Mutating a nanobody against a cupin type-2 domain-containing protein

The target is a cupin type-2 domain-containing protein, or possibly one domain of it.

Target sequence: MTTLENSVIFDKGELITNDYFIGNAYLKMLVPEDTVYNCPIGNVTFEPGARNNWHIHDGGQILLVTGGTGYYQEEGQPAKLLKEGDVVTIPKDVKHWHGATKDSWFVHLAISTNVELGGTTWLEPVSDEHYDKL

Starting nanobody, numbered sequentially rather than by an antibody scheme: QVQLQESGGGLVQPGGSLRLSCAASGFTFDDYEFYWVRQAPEKGLEWVSTISINREKKYYKDSVKGRFTVSRDNAKNTLYLQMNSLKPEDAAQYYCATNDPGRFKSVNYRGQGTQVTVSS

Here is the predicted structure of the unmutated complex.
Amino acid sequence: MTTLENSVIFDKGELITNDYFIGNAYLKMLVPEDTVYNCPIGNVTFEPGARNNWHIHDGGQILLVTGGTGYYQEEGQPAKLLKEGDVVTIPKDVKHWHGATKDSWFVHLAISTNVELGGTTWLEPVSDEHYDKL
Amino acid sequence: QVQLQESGGGLVQPGGSLRLSCAASGFTFDDYEFYWVRQAPEKGLEWVSTISINREKKYYKDSVKGRFTVSRDNAKNTLYLQMNSLKPEDAAQYYCATNDPGRFKSVNYRGQGTQVTVSS
């Protein structure tokens, strides 16, 4: 069995070093911020077990899953298992998180929408206690 | 150069109050959202509160909800954390931090912290 260790479609990019991720995740900007297209797009790669904190996108976001297996969860809802080909439309003002499963890399495009409404509001980490029950 | 400086920590008895301040310079304060995080000895960083750019969205860790209030004064480039009904478990080094103005930037800023001690 072949484990996906890198993005199969787009460059994995650089390690994310901010405080808003648990474990190792990588980012390659495909469409930069602050251009006339007003539609930043990043390729995001999570190592097994890695995930971001709970957060809110002021303008919402679209995820296009291109590889591996991951979770998407809105506050108060069960986590959804995501796989290649899945599309998530993340509503504005909804607290959520996403990341890899324990056993798989997870790769998706992140498309920022309605960017005039604001950016990302980062909240608490997704605890090991919460994550391990999924 | 982005700078954040926390102040207002100190020693307080259980049930007491403190108001932390975070003075910010080197950037356009109004364009940033801010976080309070804390660290007790031999523990990791713990998120406490977030305040959005427009001040209308304030978020709190469950254990401090109703006791702590985050606020900002954009005219003074200052972030505040009003801490009421302090408990021994609130004792920690408190830091203010800011989020990137973009959606994908990987850089954030954090001050040196201010110590809060709660003892009988």

All structures and binding changes here are a model's predictions for each variant, not measurements.

Step 1 makes G102->S and S106->G in the binder's CDR3 loop. The starting design has no reliable placement on the target, so neither residue has known partners. The variant scores below the start. It too lacks a reliable placement, leaving no contacts to explain the drop, and the start remains the incumbent, the best design so far.

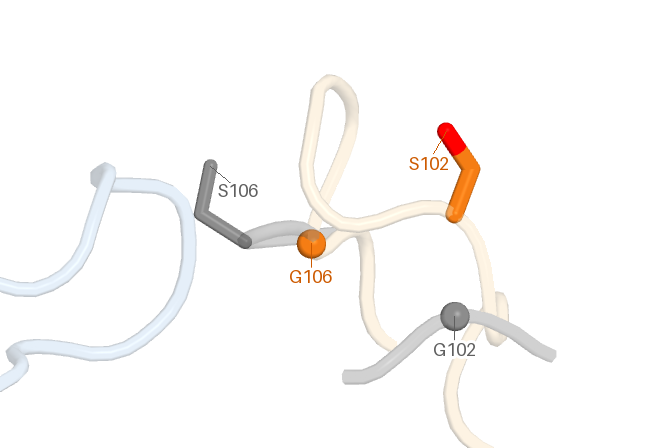
G102->S and S106->G, with the old binder laid onto the new pose; old side chains are gray, new ones orange and target residues blue, though none is near enough to appear here. Here and below, any dashes link polar atoms that lie close in one sampled model; the description keeps to bonds found in a majority of the models.

Step 2 makes E33->N in the binder's CDR1, where the glutamate likewise has no assignable contacts. Predicted affinity increases, and the variant becomes the incumbent. The binder now takes a definite pose, with its N33 hydrogen bonding to target T121 and the backbone of target T120. An amide can both donate and accept hydrogen bonds, which probably suits this strand better than a charged carboxylate.

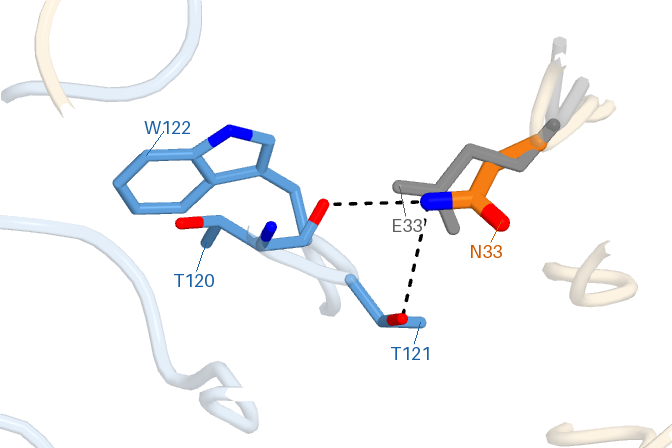
E33->N beside target T120, T121 and W122.

Step 3 tries R103->K and F104->R in CDR3. Binder R103 forms a salt bridge with target E33 and contacts target V115, G119 and T120. Binder F104 rests on a largely nonpolar patch of target L27, M29, P40, I41, G42 and A110. Predicted affinity decreases. The pose becomes uncertain, plausibly because a charge is unwelcome on that patch, though this step cannot separate the two mutations.

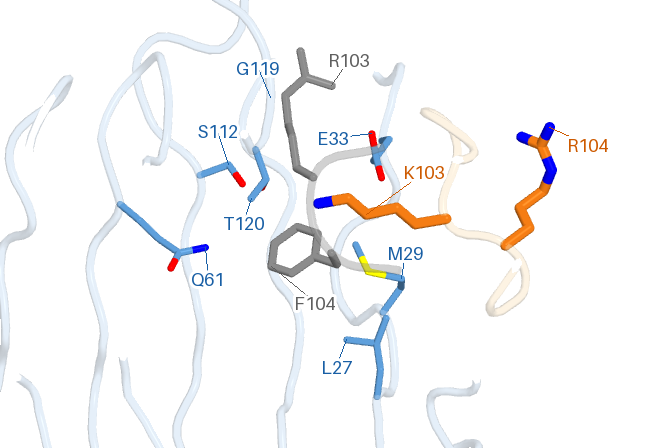
R103->K and F104->R laid onto the earlier pose, near target L27, M29, E33 and T120.

Step 4 combines S106->G with N108->L. Binder S106 only grazes target N18 and W122, while binder N108 lies against target D19 and Y20 and hydrogen bonds to the aspartate. The variant scores far below the incumbent. No dependable pose remains. Leucine cannot replace the amide's hydrogen bond and glycine may loosen the loop, so either could contribute.

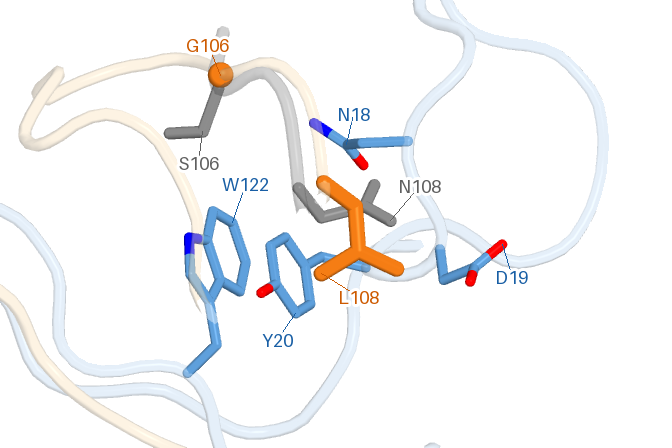
S106->G and N108->L with target N18, D19, Y20 and W122.

Step 5 pairs R103->K with F104->P, changing the arginine that reaches target E33 and the ring that covers the patch around target M29. Predicted affinity decreases sharply, and the model can no longer place the binder reliably. Proline offers less nonpolar surface than phenylalanine and restricts the backbone, which makes it a likely, though unproven, cause.

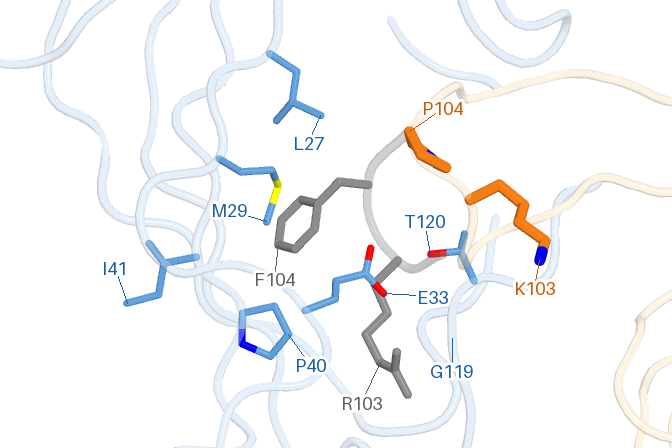
R103->K and F104->P laid onto the earlier pose, near target L27, M29, E33 and P40.

Step 6 introduces N99->W and K105->M in CDR3. Binder N99 sits against target Y20 and hydrogen bonds to it, and binder K105 touches target L27. This variant scores below the incumbent. Its pose is unresolved, so one can only suspect that tryptophan is too bulky for a spot held by a small amide.

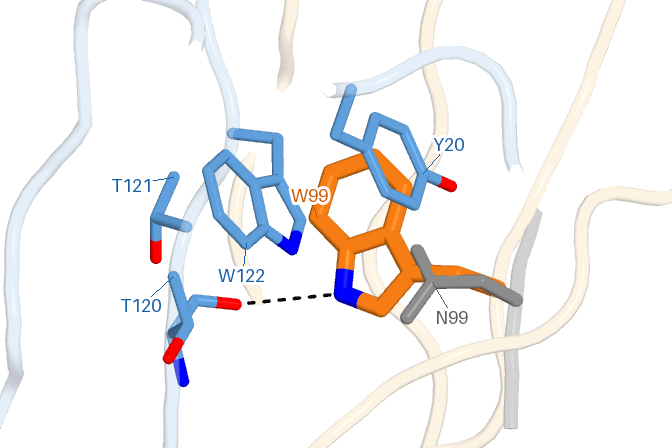
N99->W with target Y20, T120, T121 and W122.

Step 7 makes G102->S and F104->M. Binder G102 brushes target E33 and T120, and binder F104 occupies the nonpolar patch. Predicted affinity increases, and both mutations join E33->N in the incumbent.

Binder M104 lies against target M29, P40, I41 and A110, and its backbone hydrogen bonds to target E33, while binder S102 stays marginal. Nearby, binder P101 gains contact with target G119 and a backbone hydrogen bond to target T120, although binder N99 loses its bond to target Y20. Flexible methionine may let the loop settle while keeping the patch covered, but the serine could share the credit.

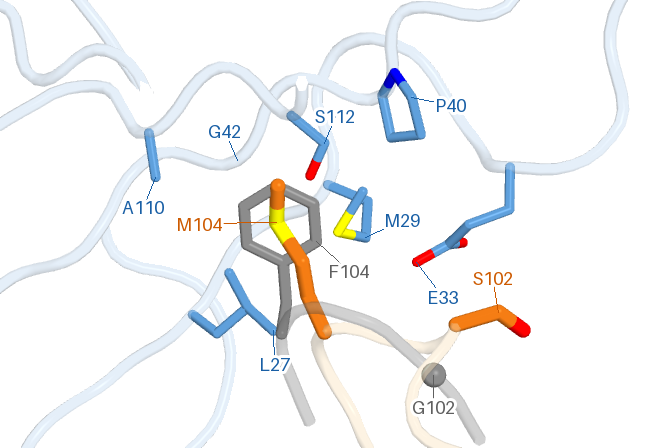
G102->S and F104->M with target L27, M29, E33, P40 and A110.

Step 8 tests T50->I in CDR2 together with K105->H. Binder T50 hydrogen bonds to the backbone of target W122 and touches target L123. Binder K105 now forms a salt bridge with target E14 besides touching target L27. The result is a decrease in predicted affinity. The isoleucine meets target T121 and L123 but has no hydroxyl for the bond, and binder N33 also loses its bond to the target T120 backbone. The histidine moves to target I16, T17 and N18, giving up the salt bridge. These polar losses probably outweigh the new contacts.

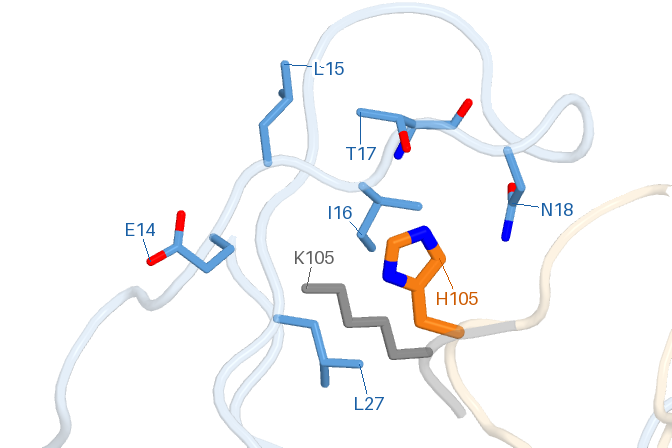
K105->H among target E14, I16, T17, N18 and L27.

Step 9 brings P101->G and N108->D. Binder P101 rests on target G119 and shares a backbone hydrogen bond with target T120, while binder N108 bonds to target D19 and Y20. The pair scores far below the incumbent. The glycine hardly reaches target G119, and its backbone bond is gone. The aspartate keeps hydrogen bonds but puts a negative charge close to target D19. Repulsion and a floppier loop are both plausible causes.

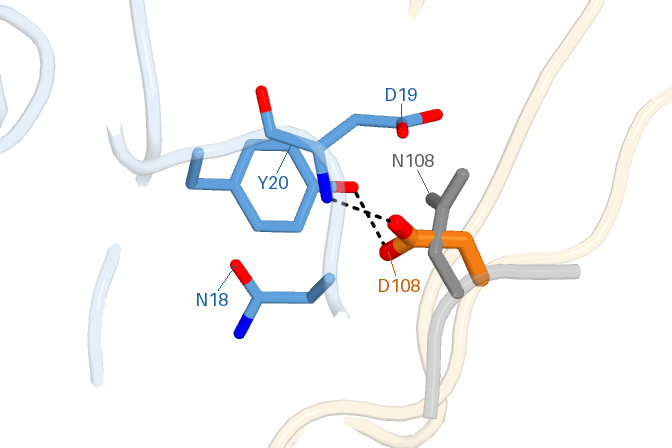
N108->D beside target N18, D19 and Y20.

Step 10 makes K105->Y and N108->T, replacing the lysine that contacts target E14 and L27 and the asparagine that bonds to target D19 and Y20. Predicted affinity increases greatly, and both mutations are carried forward.

Binder Y105 nestles among target I16, F21, L27, V44 and W122, with a backbone hydrogen bond to target N18. Binder T108 touches target D19 and bonds to its backbone. Elsewhere, binder Y35 gains a bond to the target T120 backbone and binder N99 regains its bond to target Y20, while binder P101 loses its hold on target G119 and T120. An aromatic ring filling this hydrophobic pocket is probably worth more than the lost salt bridge, though the threonine's share is not isolated.

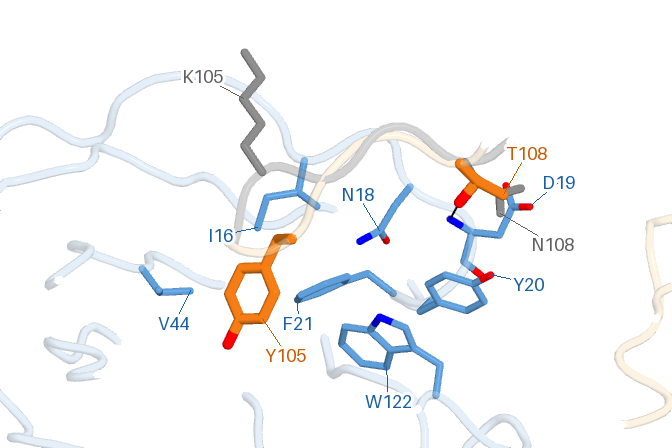
K105->Y and N108->T with target I16, N18, D19, F21, V44 and W122.

Step 11 tries S52->R in CDR2 with S106->P. Binder S52 just reaches target T121, and the backbone of binder S106 hydrogen bonds to target N18. The variant scores below the incumbent. The arginine bonds to target T121 and forms salt bridges with target D58 and D93, but binder K57 loses its own bridge to that D93. The proline keeps the backbone bond, while binder M104 slips off target L27. Proline may strain CDR3, but the contacts do not settle the cause.

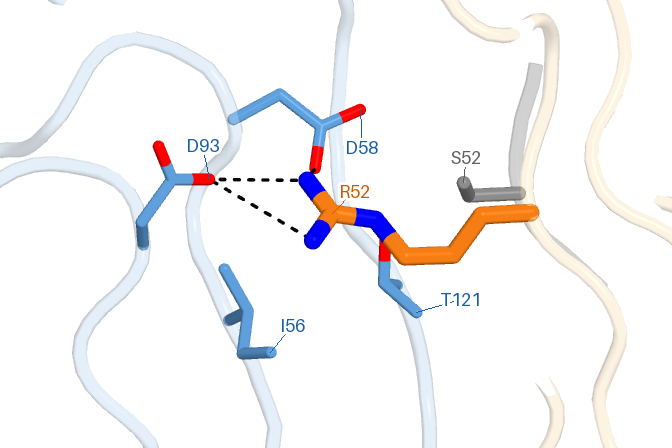
S52->R with target I56, D58, D93 and T121.

Step 12 removes two hydroxyls through Y35->F in CDR1 and Y59->F in CDR2. Binder Y35 lies against target Y20 and W122 and hydrogen bonds to the backbone of target T120 and W122. Binder Y59 leans on target I56 and L123. Predicted affinity decreases steeply. Binder F59 keeps its partners and adds target T121, whereas binder F35 retains only its packing with target W122. That points to the hydroxyl at binder position 35 as the important loss, although neither mutation is tested alone.

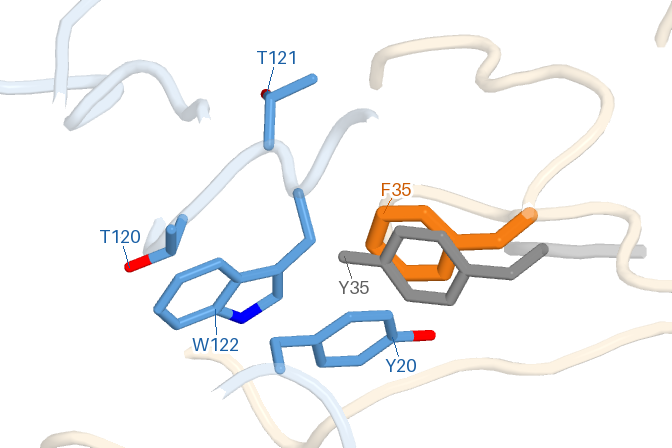
Y35->F with target Y20, T120, T121 and W122.

Step 13 combines S52->R with R103->K. The serine makes slight contact with target T121, and binder R103 lies along target E33 in a salt bridge. Predicted affinity is essentially unchanged, so the incumbent stays. Binder R52 again bridges to target D58 and D93 at the expense of binder K57, while binder K103 only skims target E33 and D34. Either both mutations matter little or their effects cancel.

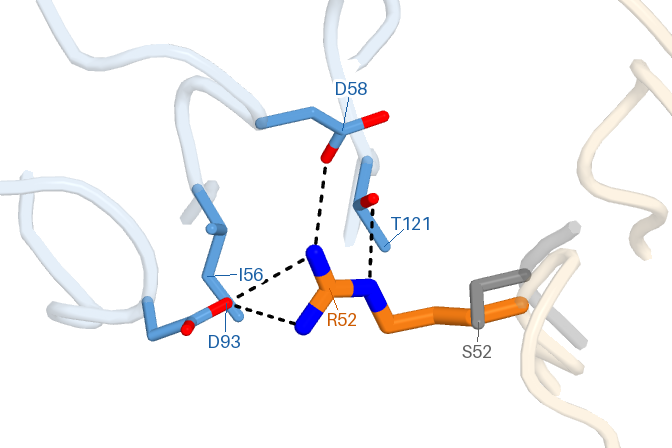
S52->R near target I56, D58, D93 and T121.

Step 14 introduces T50->F and S106->T. Binder T50 bonds to the target W122 backbone and touches target L123, and binder S106 makes its backbone bond to target N18. The variant falls far below the incumbent. The phenylalanine contacts only target T121, and the new threonine touches target I16 without the backbone bond. Binder N33 loses both of its hydrogen bonds, and binder Y35 loses its bond to target T120. As with isoleucine in step 8, a larger nonpolar residue at binder position 50 seems to disturb the bonding along this strand.

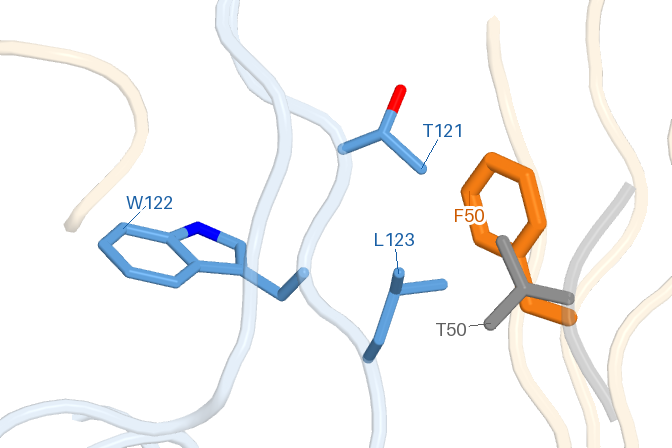
T50->F beside target T121, W122 and L123.

Step 15 makes S52->R alone, at the serine that grazes target T121. It scores about level with the incumbent and is not kept. The arginine once more bonds to target T121 and bridges to target D58 and D93, while binder K57 loses its bridge and binder T108 shifts from target D19 to N18. The new contacts look like an even trade.

This single mutation helps in reading earlier steps. It implicates S106->P in step 11 and suggests that R103->K costs little in step 13. That in turn points to binder position 104 in steps 3 and 5, though those use an earlier incumbent.

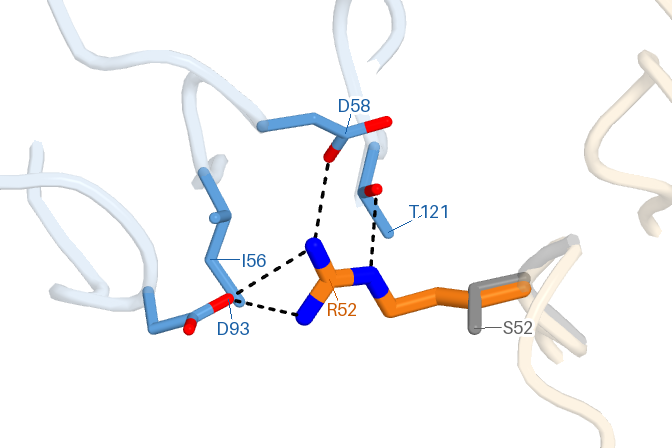
S52->R and the surrounding target I56, D58, D93 and T121.

Step 16 tests M104->T and Y105->Q. Binder M104 now covers target L27, M29, P40, G42 and A110, and binder Y105 fills the pocket around target F21, V44 and W122. A large decrease in predicted affinity follows. The threonine keeps only target M29 from its patch, and the glutamine only target I16 and L27 from its pocket. Their side chains add hydrogen bonds to target E33 and N18 respectively, which apparently cannot repay the lost hydrophobic packing.

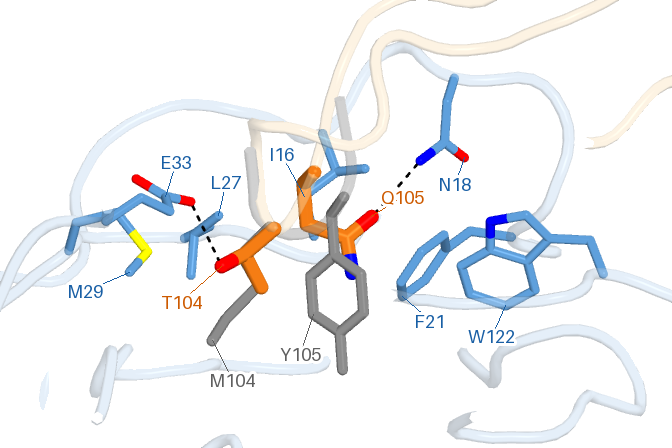
M104->T and Y105->Q with target I16, N18, F21, L27, M29, E33 and W122.

Step 17 makes S52->I and S102->D, at serines that lightly touch target T121 and E33 respectively. The variant scores far below the incumbent. The isoleucine rests against target T121 and the aspartate scarcely meets target E33, so the contacts do not explain a drop this large. Repulsion between the aspartate and the acidic loop holding target E33 and D34 is one possibility.

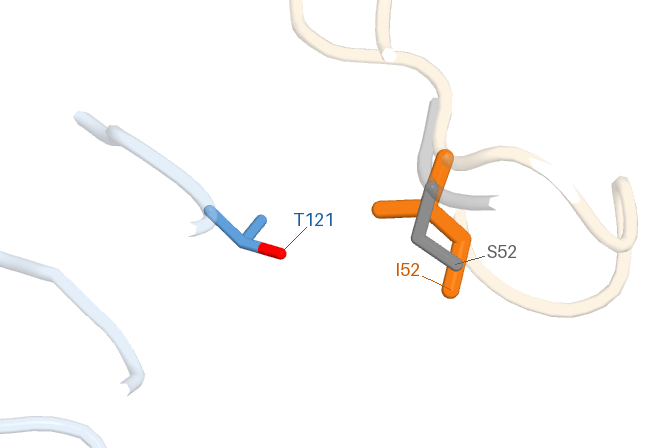
S52->I beside target T121.

The best design overall is the incumbent from step 10, carrying E33->N, G102->S, F104->M, K105->Y and N108->T. Its interface is confidently modelled, and its predicted affinity is far above that of the start.

Final sequence: QVQLQESGGGLVQPGGSLRLSCAASGFTFDDYNFYWVRQAPEKGLEWVSTISINREKKYYKDSVKGRFTVSRDNAKNTLYLQMNSLKPEDAAQYYCATNDPSRMYSVTYRGQGTQVTVSS

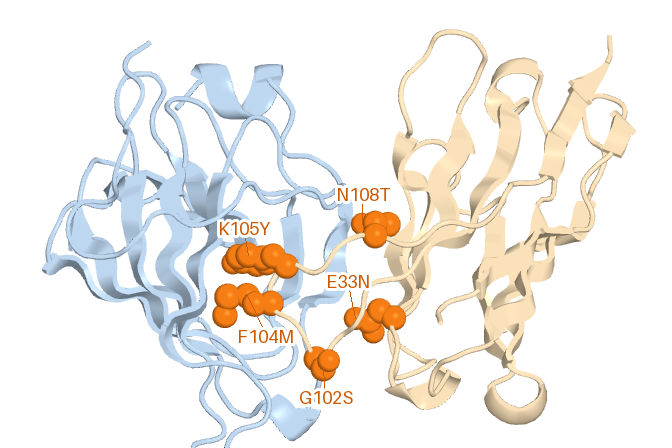
The whole final complex, with the target pale blue, the binder pale orange and the side chains that differ from the start as orange spheres.

The predictions favor a binder that hydrogen bonds along the target strand from T120 to W122. Binder N33, Y35 and T50 do this with a neutral amide and two hydroxyls, while the rings of binder W47 and Y59 cover target L123 alongside. The predictions also favor two hydrophobic side chains in CDR3: methionine at 104 for the patch around target M29 and P40, and tyrosine at 105 for the pocket lined by target I16, F21, L27, V44 and W122. Small neutral polar residues, binder N99, S106 and T108, suit the target loop from N18 to Y20.

Binder K57, R103 and R110 pair with target D93, E33 and D19 respectively, but further salt bridges from binder position 52 bring no predicted gain. Since most mutations come in pairs, what to avoid is partly inference. On the binder, the predictions disfavor losing the hydroxyl at 35, larger nonpolar residues at 50, charged or small polar residues at 104 and 105, proline at 104 or 106, and negative charge at 33, 102 or 108.